Interface mutations in a nanobody designed against a bacterial DUF4440 domain-containing protein

The target, a bacterial DUF4440 domain-containing protein, had the sequence: MDVALARALERVADGLAAMAVGNPGPYAACWADSADVTLFGAWGPIEKGHHAVTRTFEWVGSRFSDGELVPRYEVVDVSGDLAYTVGLEQGTVRTDDGEARPMTIRVTHVYRRIEDDWWLVHRHADFPPADQRRG

The binder, a nanobody, started as: QVQLVESGGGLVQAGGTLKLSCAASGSISNIILEAWYRQAPGKQRELVASITAGGSAEYADSVKGRFTISKDNAENTLYLRMNSLKPEDTAVYYCKAFIESNGQLDFYWGQGTQVTVSS

Computed backbone of the complex, before any changes:
């Protein structure tokens, strides 16, 4: 695995851990400062551009008061200056001053290499439905 | 299942030296990145040092020049040599690793080892 990408994935994992306790800053800092970044979040509207995306992370962070959220990757793939990850974010979280409960988010992240560092440019995430059986 | 176990913590006087170890065990296909983190009372966990599979190391500014991260790939063991220790280095130290196991890539944490630096 590319060294710079491995370090970017570490920063994203640390950012998600901070988000889970109500601190969106470290995760937002992983995103490219570009008008072309996009977010299809599990919560909130579709967002385009760094400003809109980071404002949504401020809102998401405000919902978390305590918890843990850890990424797990099924795929980490690189092609030139583009990389993507496919996996889950899982943990036990407390939202909106409620009870702690398990949370699983299905996540695709897309990264672009800019000046030898890797930056998030897209997130697509959703909550899996309760029934996951196939037939 | 992958497990990380730290050892080597303890009480030391300011200016002293400690060497921490972190042994990795279980179903390990590949170790991508390894790191030491620390958490002082009432503070967030912070990165101290990290090292890649190829041996490239990075350090927090607060420990640069005093701490050395290293690893033994044959023993799946990560080390942190801490020289010129200060009371501000007092914390629980955790190892963290980004590991491929059974076709998945996950971050794993140890349980932590206490380092206390007295003045």
């Amino acid at each position: 695995m590319d060294v710079a990408l491995a370090r970017a994935l570490e920063r994203v994992a640390d950012g998600l851990a901070a988000m889970a306790v109500g601190n969106p800053g470290p995760y937002a800092a992983c995103w490219a400062d570009s008008a072309d970044v996009t977010l299809f979040g599990a919560w909130g509207p579709i967002e385009k551009g760094h400003h809109a995306v980071t404002r949504t992370f401020e809102w998401v962070g405000s919902r978390f008061s305590d918890g843990e959220l850890v990424p797990r990757y099924e795929v980490v793939d690189v092609s030139g200056d583009l990389a993507y990850t496919v996996g889950l974010e899982q943990g036990t979280v407390r939202t909106d001053d409620g009870e702690a409960r398990p949370m699983t988010i299905r996540v695709t992240h897309v990264y672009r290499r800019i000046e030898d560092d890797w930056w998030l440019v897209h997130r697509h995430a959703d909550f899996p439905p309760a029934d996951q059986r196939r037939g | 299942q992958v497990q990380l176990v730290e050892s080597g913590g303890g009480l030391v006087q300011a200016g002293g030296t400690l060497k921490l170890s972190c042994a990795a065990s279980g179903s390990i296909s590949n170790i991508i990145l390894e790191a030491w983190y620390r958490q002082a009372p009432g503070k967030q966990r912070e990165l101290v040092a990290s090292i890649t599979a190829g041996g490239s190391a990075e350090y927090a500014d607060s420990v640069k020049g005093r701490f050395t991260i290293s690893k033994d790939n044959a023993e799946n063991t990560l080390y942190l040599r801490m020289n010129s220790l200060k009371p501000e280095d007092t914390a629980v130290y955790y190892c963290k690793a980004f590991i491929e196991s059974n076709g998945q890539l996950d971050f794993y944490w140890g349980q932590g080892t206490q380092v206390t630096v007295s003045s």

The site comprised the target's Met1, a helical stretch from Val3 to Asp14, and a strand from Pro71 to Val76. The binder's CDR1 and CDR2 loops met the N-terminus and helix, its framework Tyr37 hydrogen-bonded to target Glu10 and Asp14, and its CDR3 spanned helix and strand. Numbering is sequential along each chain and follows no antibody scheme. All structures and outcomes were computed rather than measured, and real binding may differ.

The first design, Gln104→His, changed a CDR3 residue that lay against target Arg72 and Glu74 and hydrogen-bonded to the latter. It was predicted to bind better and became the running best. Histidine kept the hydrogen bond and the Arg72 contact but packed less against Glu74, so the contacts did not explain the gain.

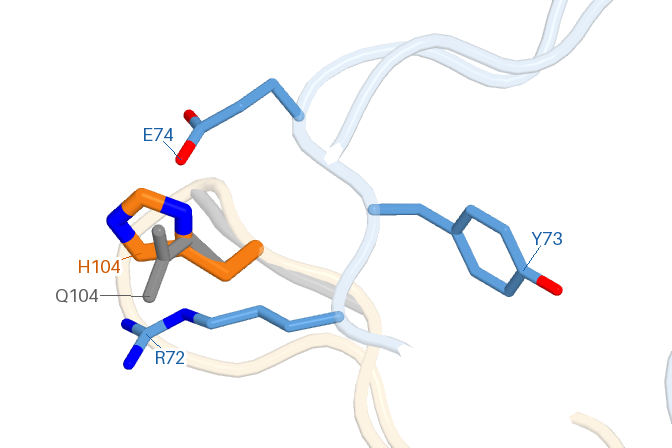
Gln104→His, with the old side chain in gray, the new one in orange, and target Arg72, Tyr73 and Glu74 in blue. In every panel, a dashed line is a polar contact in that particular model; the text goes by what most predictions agree on, which may be fewer bonds.

In CDR1, Ile32→Glu replaced a side chain resting on target Met1. Predicted binding was worse. Glutamate still reached Met1, and binder Lys96 gained a salt bridge to target Glu10, but binder Leu105 lost its packing on target Tyr73. A carboxylate was probably a poorer partner for the nonpolar methionine.

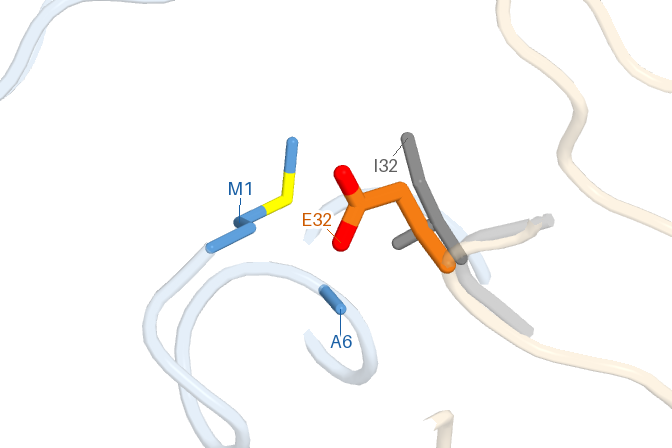
Ile32→Glu beside target Met1 and Ala6.

Ser50→Tyr altered a CDR2 residue that hydrogen-bonded to target Arg7. This design was predicted to bind far worse. Tyrosine lay against target Val3 and Arg7 without that bond, and among other shifts, binder Tyr37 lost its hold on target Asp14. The bulky ring may have displaced the helix from its seat on the binder.

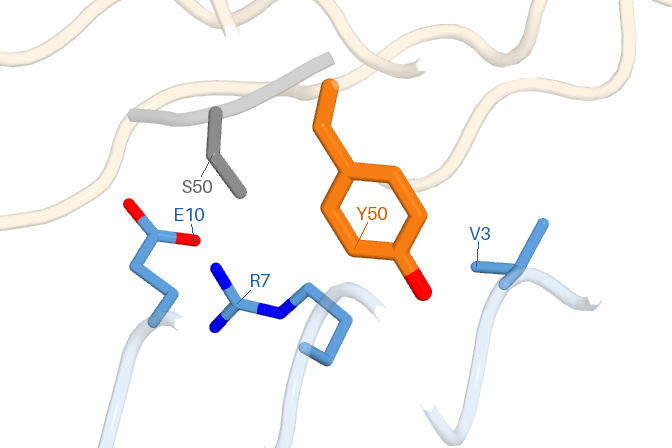
Ser50→Tyr with target Val3, Arg7 and Glu10.

Gly54→Asp added a side chain at a CDR2 position with no consistent target contact. The design was predicted to bind better, and Asp54 joined His104 in the running best. Aspartate met target Val3, while binder Leu33 gained contact with target Ala6 and binder Thr52 with target Arg7. The loop seemed to settle more closely against the helix, although no new salt bridge formed.

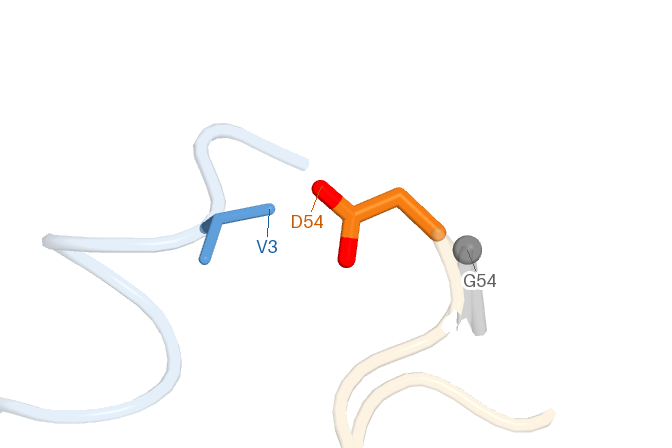
Gly54→Asp next to target Val3.

Phe98→Leu removed a CDR3 ring that touched target Met1, Leu9 and Tyr73. Predicted binding was about the same, and the running best was retained. Leucine reached only Leu9, suggesting that a smaller hydrophobic residue sufficed and that the ring's other contacts added little.

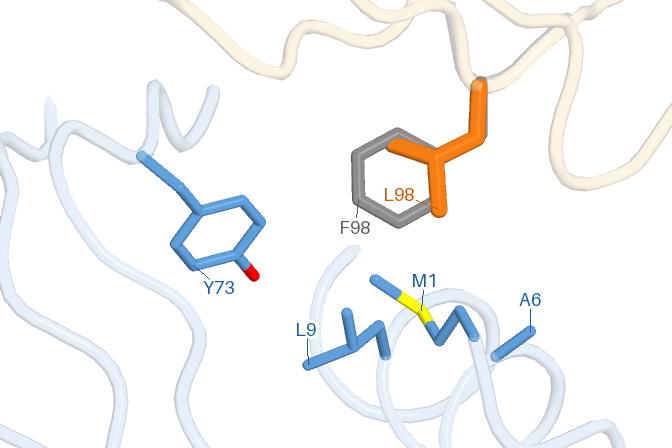
Phe98→Leu among target Met1, Ala6, Leu9 and Tyr73.

Glu58→Lys reversed the charge of a CDR2 residue that lay along target Arg7 and formed a salt bridge with it. The design was predicted to bind about as well and was not adopted. Lysine stayed against Arg7 despite their like charges. The bridge may have been worth little, as is common where water screens an ion pair.

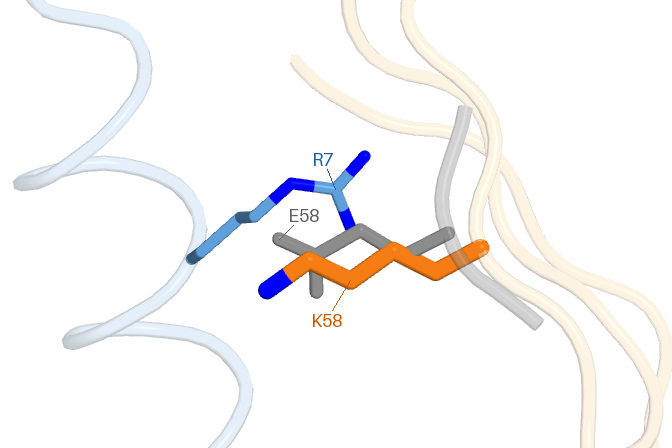
Glu58→Lys alongside target Arg7.

Ser56→Pro changed a CDR2 residue joined to target Arg7 by a backbone hydrogen bond. The prediction was for worse binding. That bond survived, but binder Thr52 parted from Arg7 and binder Asp54 from target Val3. Proline's restricted backbone probably reshaped the loop at the expense of its neighbours.

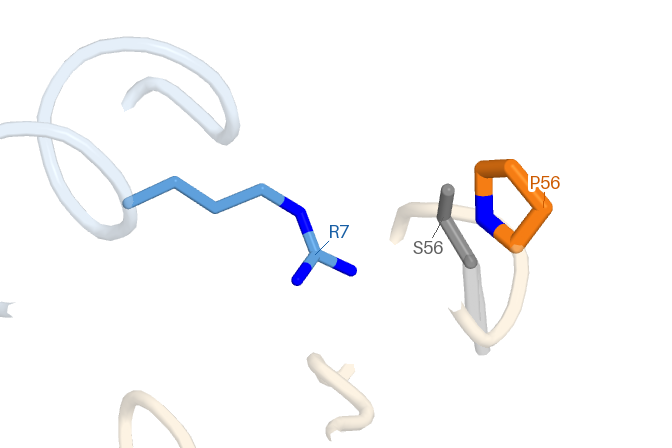
Ser56→Pro near target Arg7.

Leu33→Ile moved the branch point of a CDR1 side chain nestled against target Ala6, Arg7 and Glu10. The result was predicted to bind worse. Isoleucine missed Ala6, and binder Tyr37 lost its hydrogen bond to Glu10. Since the two residues are isomers, shape appeared to matter here beyond hydrophobicity.

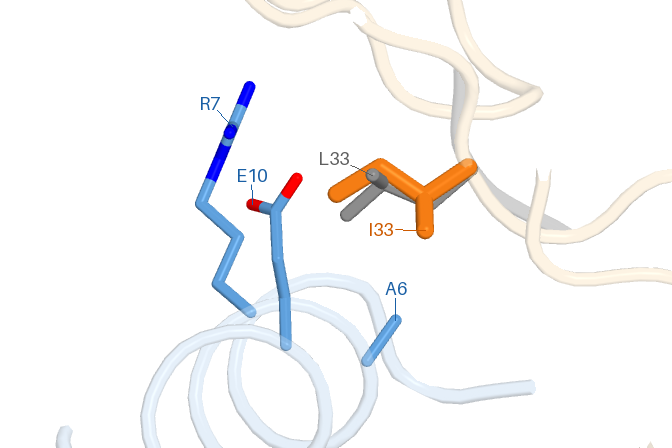
Leu33→Ile with target Ala6, Arg7 and Glu10.

Thr52→Asp placed a charge in CDR2 where threonine had touched target Val3 and Arg7. Binding was predicted to be far worse. Aspartate kept the Val3 contact and formed a salt bridge with Arg7, yet binder Leu33 left target Ala6 and binder Asp54 left Val3. The ion pair apparently could not repay the lost packing, and repulsion from Asp54 may have contributed.

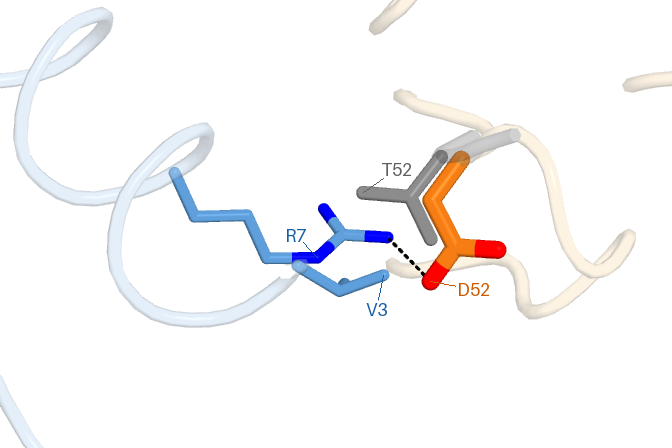
Thr52→Asp beside target Val3 and Arg7.

Glu58→Leu substituted a nonpolar residue for the binder's salt-bridge partner of target Arg7. Predicted binding hardly changed, so glutamate stayed. Leucine preserved the packing on Arg7 without the bridge. Together with the lysine design, this suggested that charge mattered little at position 58.

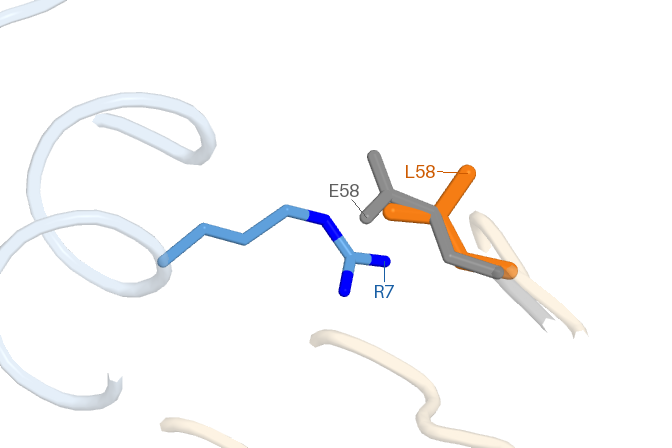
Glu58→Leu next to target Arg7.

Ser50→Gly removed the binder side chain that hydrogen-bonded to target Arg7. The design was predicted to bind far worse. Glycine made no lasting target contact, while the other contacts held. Both glycine and tyrosine had lost the bond, which pointed to a need for serine's small, well-placed hydroxyl.

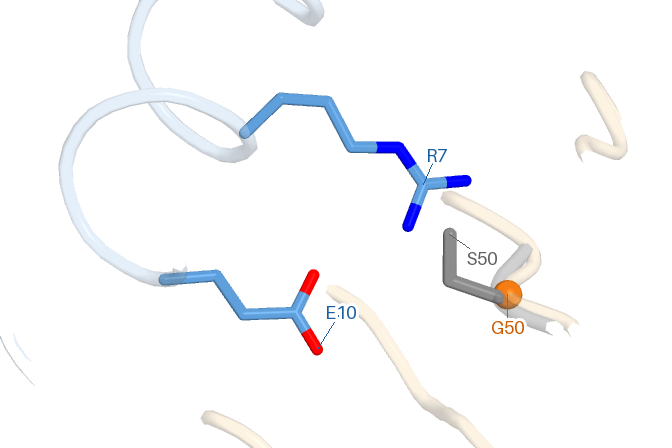
Ser50→Gly with target Arg7 and Glu10.

Ile51→Asp changed a CDR2 residue that only grazed target Arg7. Far worse binding was predicted. Aspartate had no stable target contact, and the interface shifted, with binder Leu33 losing target Glu10 and binder Tyr37 losing target Asp14. This isoleucine usually faces a nanobody's core, so a charge there may have disturbed the loop's support.

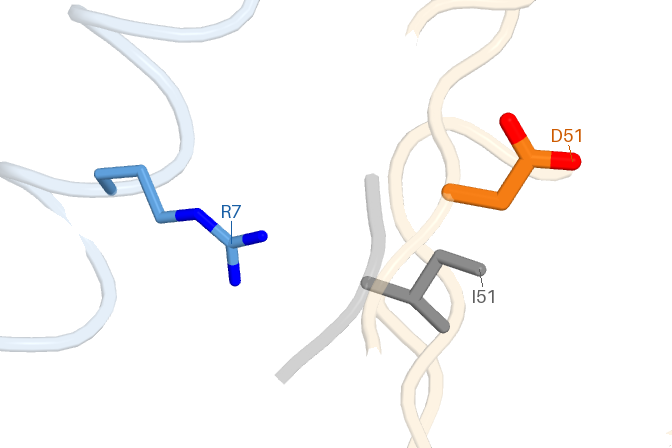
Ile51→Asp near target Arg7.

Ser29→Asp involved a CDR1 position that did not regularly meet the target. It left predicted binding essentially unchanged and was not kept. Aspartate likewise found no partner, presumably because it lay outside the interface.

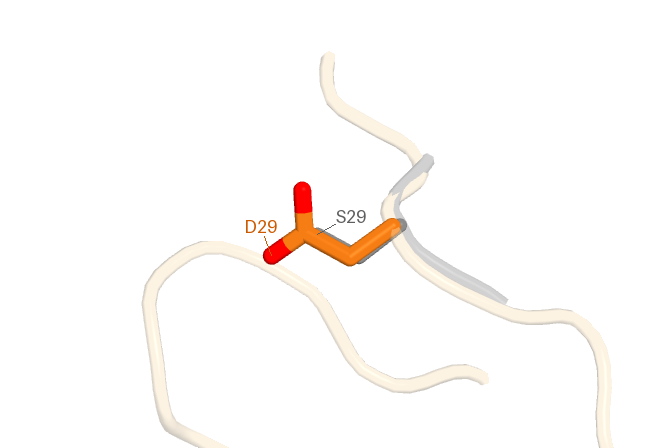
Ser29→Asp, with no target residue close enough to be drawn.

Lys96→Asn shortened and neutralised the CDR3 residue that formed a salt bridge with target Asp14. This design was predicted to bind far worse. The binder could no longer be placed reliably on the target, so no new contacts could be assigned. Lysine's reach and positive charge probably anchored the acidic part of the helix.

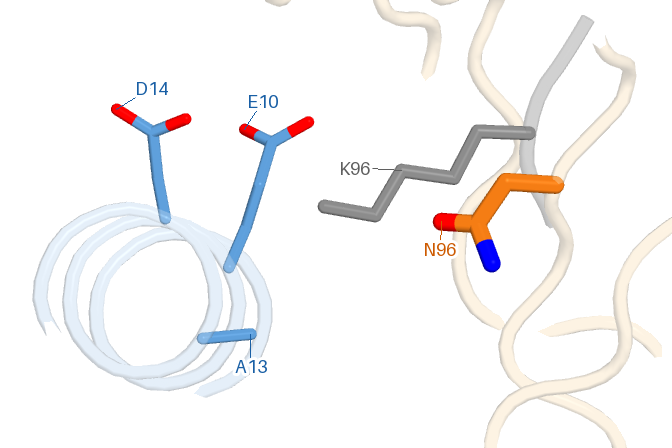
Lys96→Asn with target Glu10, Ala13 and Asp14.

Asp54→Thr replaced the adopted CDR2 aspartate, which rested on target Val3. Predicted binding became worse. Threonine only brushed Val3, and binder Thr52 lost its contact with target Arg7. Aspartate therefore seemed to support a close fit that neither glycine nor threonine provided.

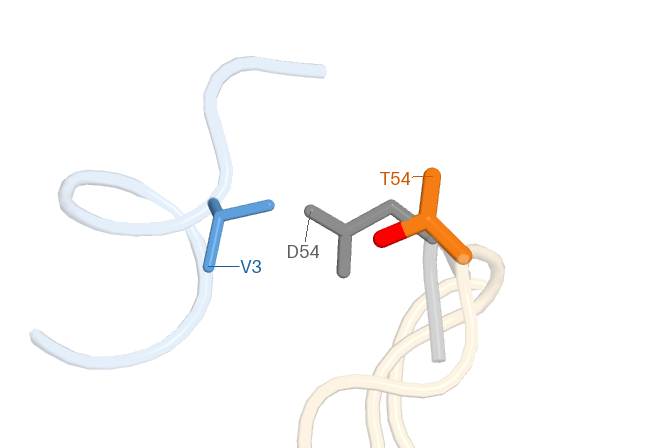
Asp54→Thr beside target Val3.

Gly103→Leu enlarged a CDR3 residue in marginal contact with target Tyr73 and Glu74. The design was predicted to bind much as before, and glycine was retained. Leucine came no more firmly into contact with either, so its added surface probably went unused.

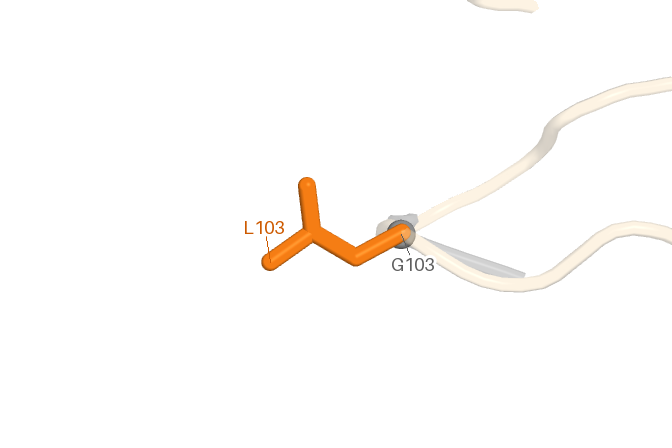
Gly103→Leu, with no target residue near enough to appear.

Asp106→Phe exchanged a CDR3 residue that packed against target Arg72 and paired with its charge. No appreciable change in binding was predicted, and the running best stood. The ring spread over target Val70, Pro71 and Arg72, and this broader packing may have offset the lost salt bridge.

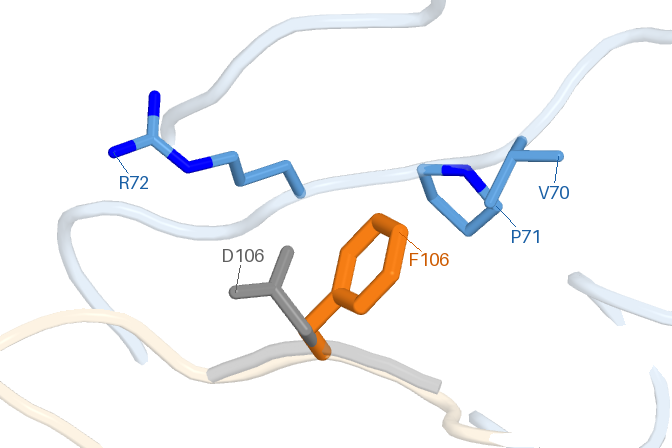
Asp106→Phe with target Val70, Pro71 and Arg72.

Leu33→Trp put a large ring in CDR1 where leucine had met target Ala6, Arg7 and Glu10. It was predicted to bind far worse. Tryptophan retained only Ala6, and although new contacts appeared elsewhere, the hydrogen bonds from binder Tyr37 to target Asp14 and from binder Ser50 to Arg7 were lost. As with isoleucine, the space seemed better suited to leucine's shape.

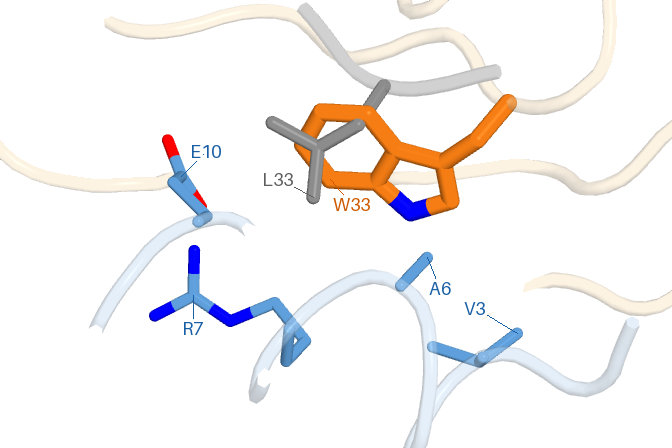
Leu33→Trp among target Val3, Ala6, Arg7 and Glu10.

The best design overall carried Gly54→Asp/Gln104→His and was predicted to bind far better than the starting nanobody, with a confidently modelled interface. Its sequence was: QVQLVESGGGLVQAGGTLKLSCAASGSISNIILEAWYRQAPGKQRELVASITADGSAEYADSVKGRFTISKDNAENTLYLRMNSLKPEDTAVYYCKAFIESNGHLDFYWGQGTQVTVSS

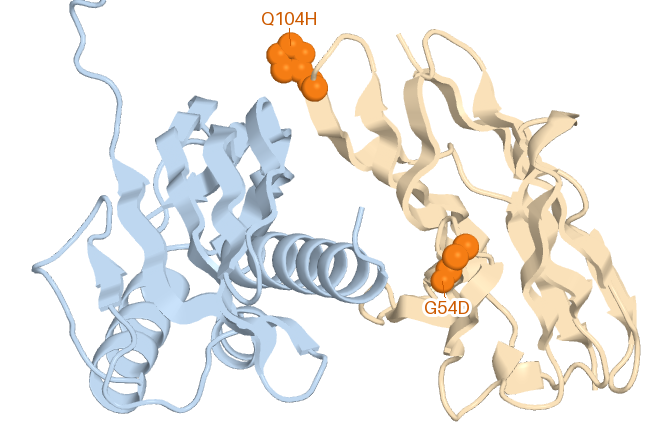
The final complex, with the target in pale blue, the binder in pale orange, and the side chains of binder Asp54 and His104 as orange spheres.

Taken together, the predictions favored a close fit to the target helix. On the binder, this meant a small hydroxyl at position 50 for target Arg7, lysine at 96 for target Asp14, and leucine at 33 against target Ala6, Arg7 and Glu10. Binder Thr52 and Asp54 were preferred beside target Val3, probably supported by the hydrophobic Ile51. Binder Tyr37 was never mutated, but every design that lost one of its hydrogen bonds was predicted to bind worse.

Along the target strand, the predictions favored histidine at binder position 104, next to the backbone pairing of binder Leu105 with target Tyr73. The binder's Leu105 and Phe107 supplied hydrophobic contacts but were not varied, while positions 29, 58, 98, 103 and 106 tolerated the substitutions tried. The predictions disfavored acidic residues at binder positions 32, 51 and 52, large rings at 33 and 50, glycine at 50, and proline at 56. A salt bridge alone was a poor guide, since one appeared essential, others were replaceable, and a new one came with far worse predicted binding.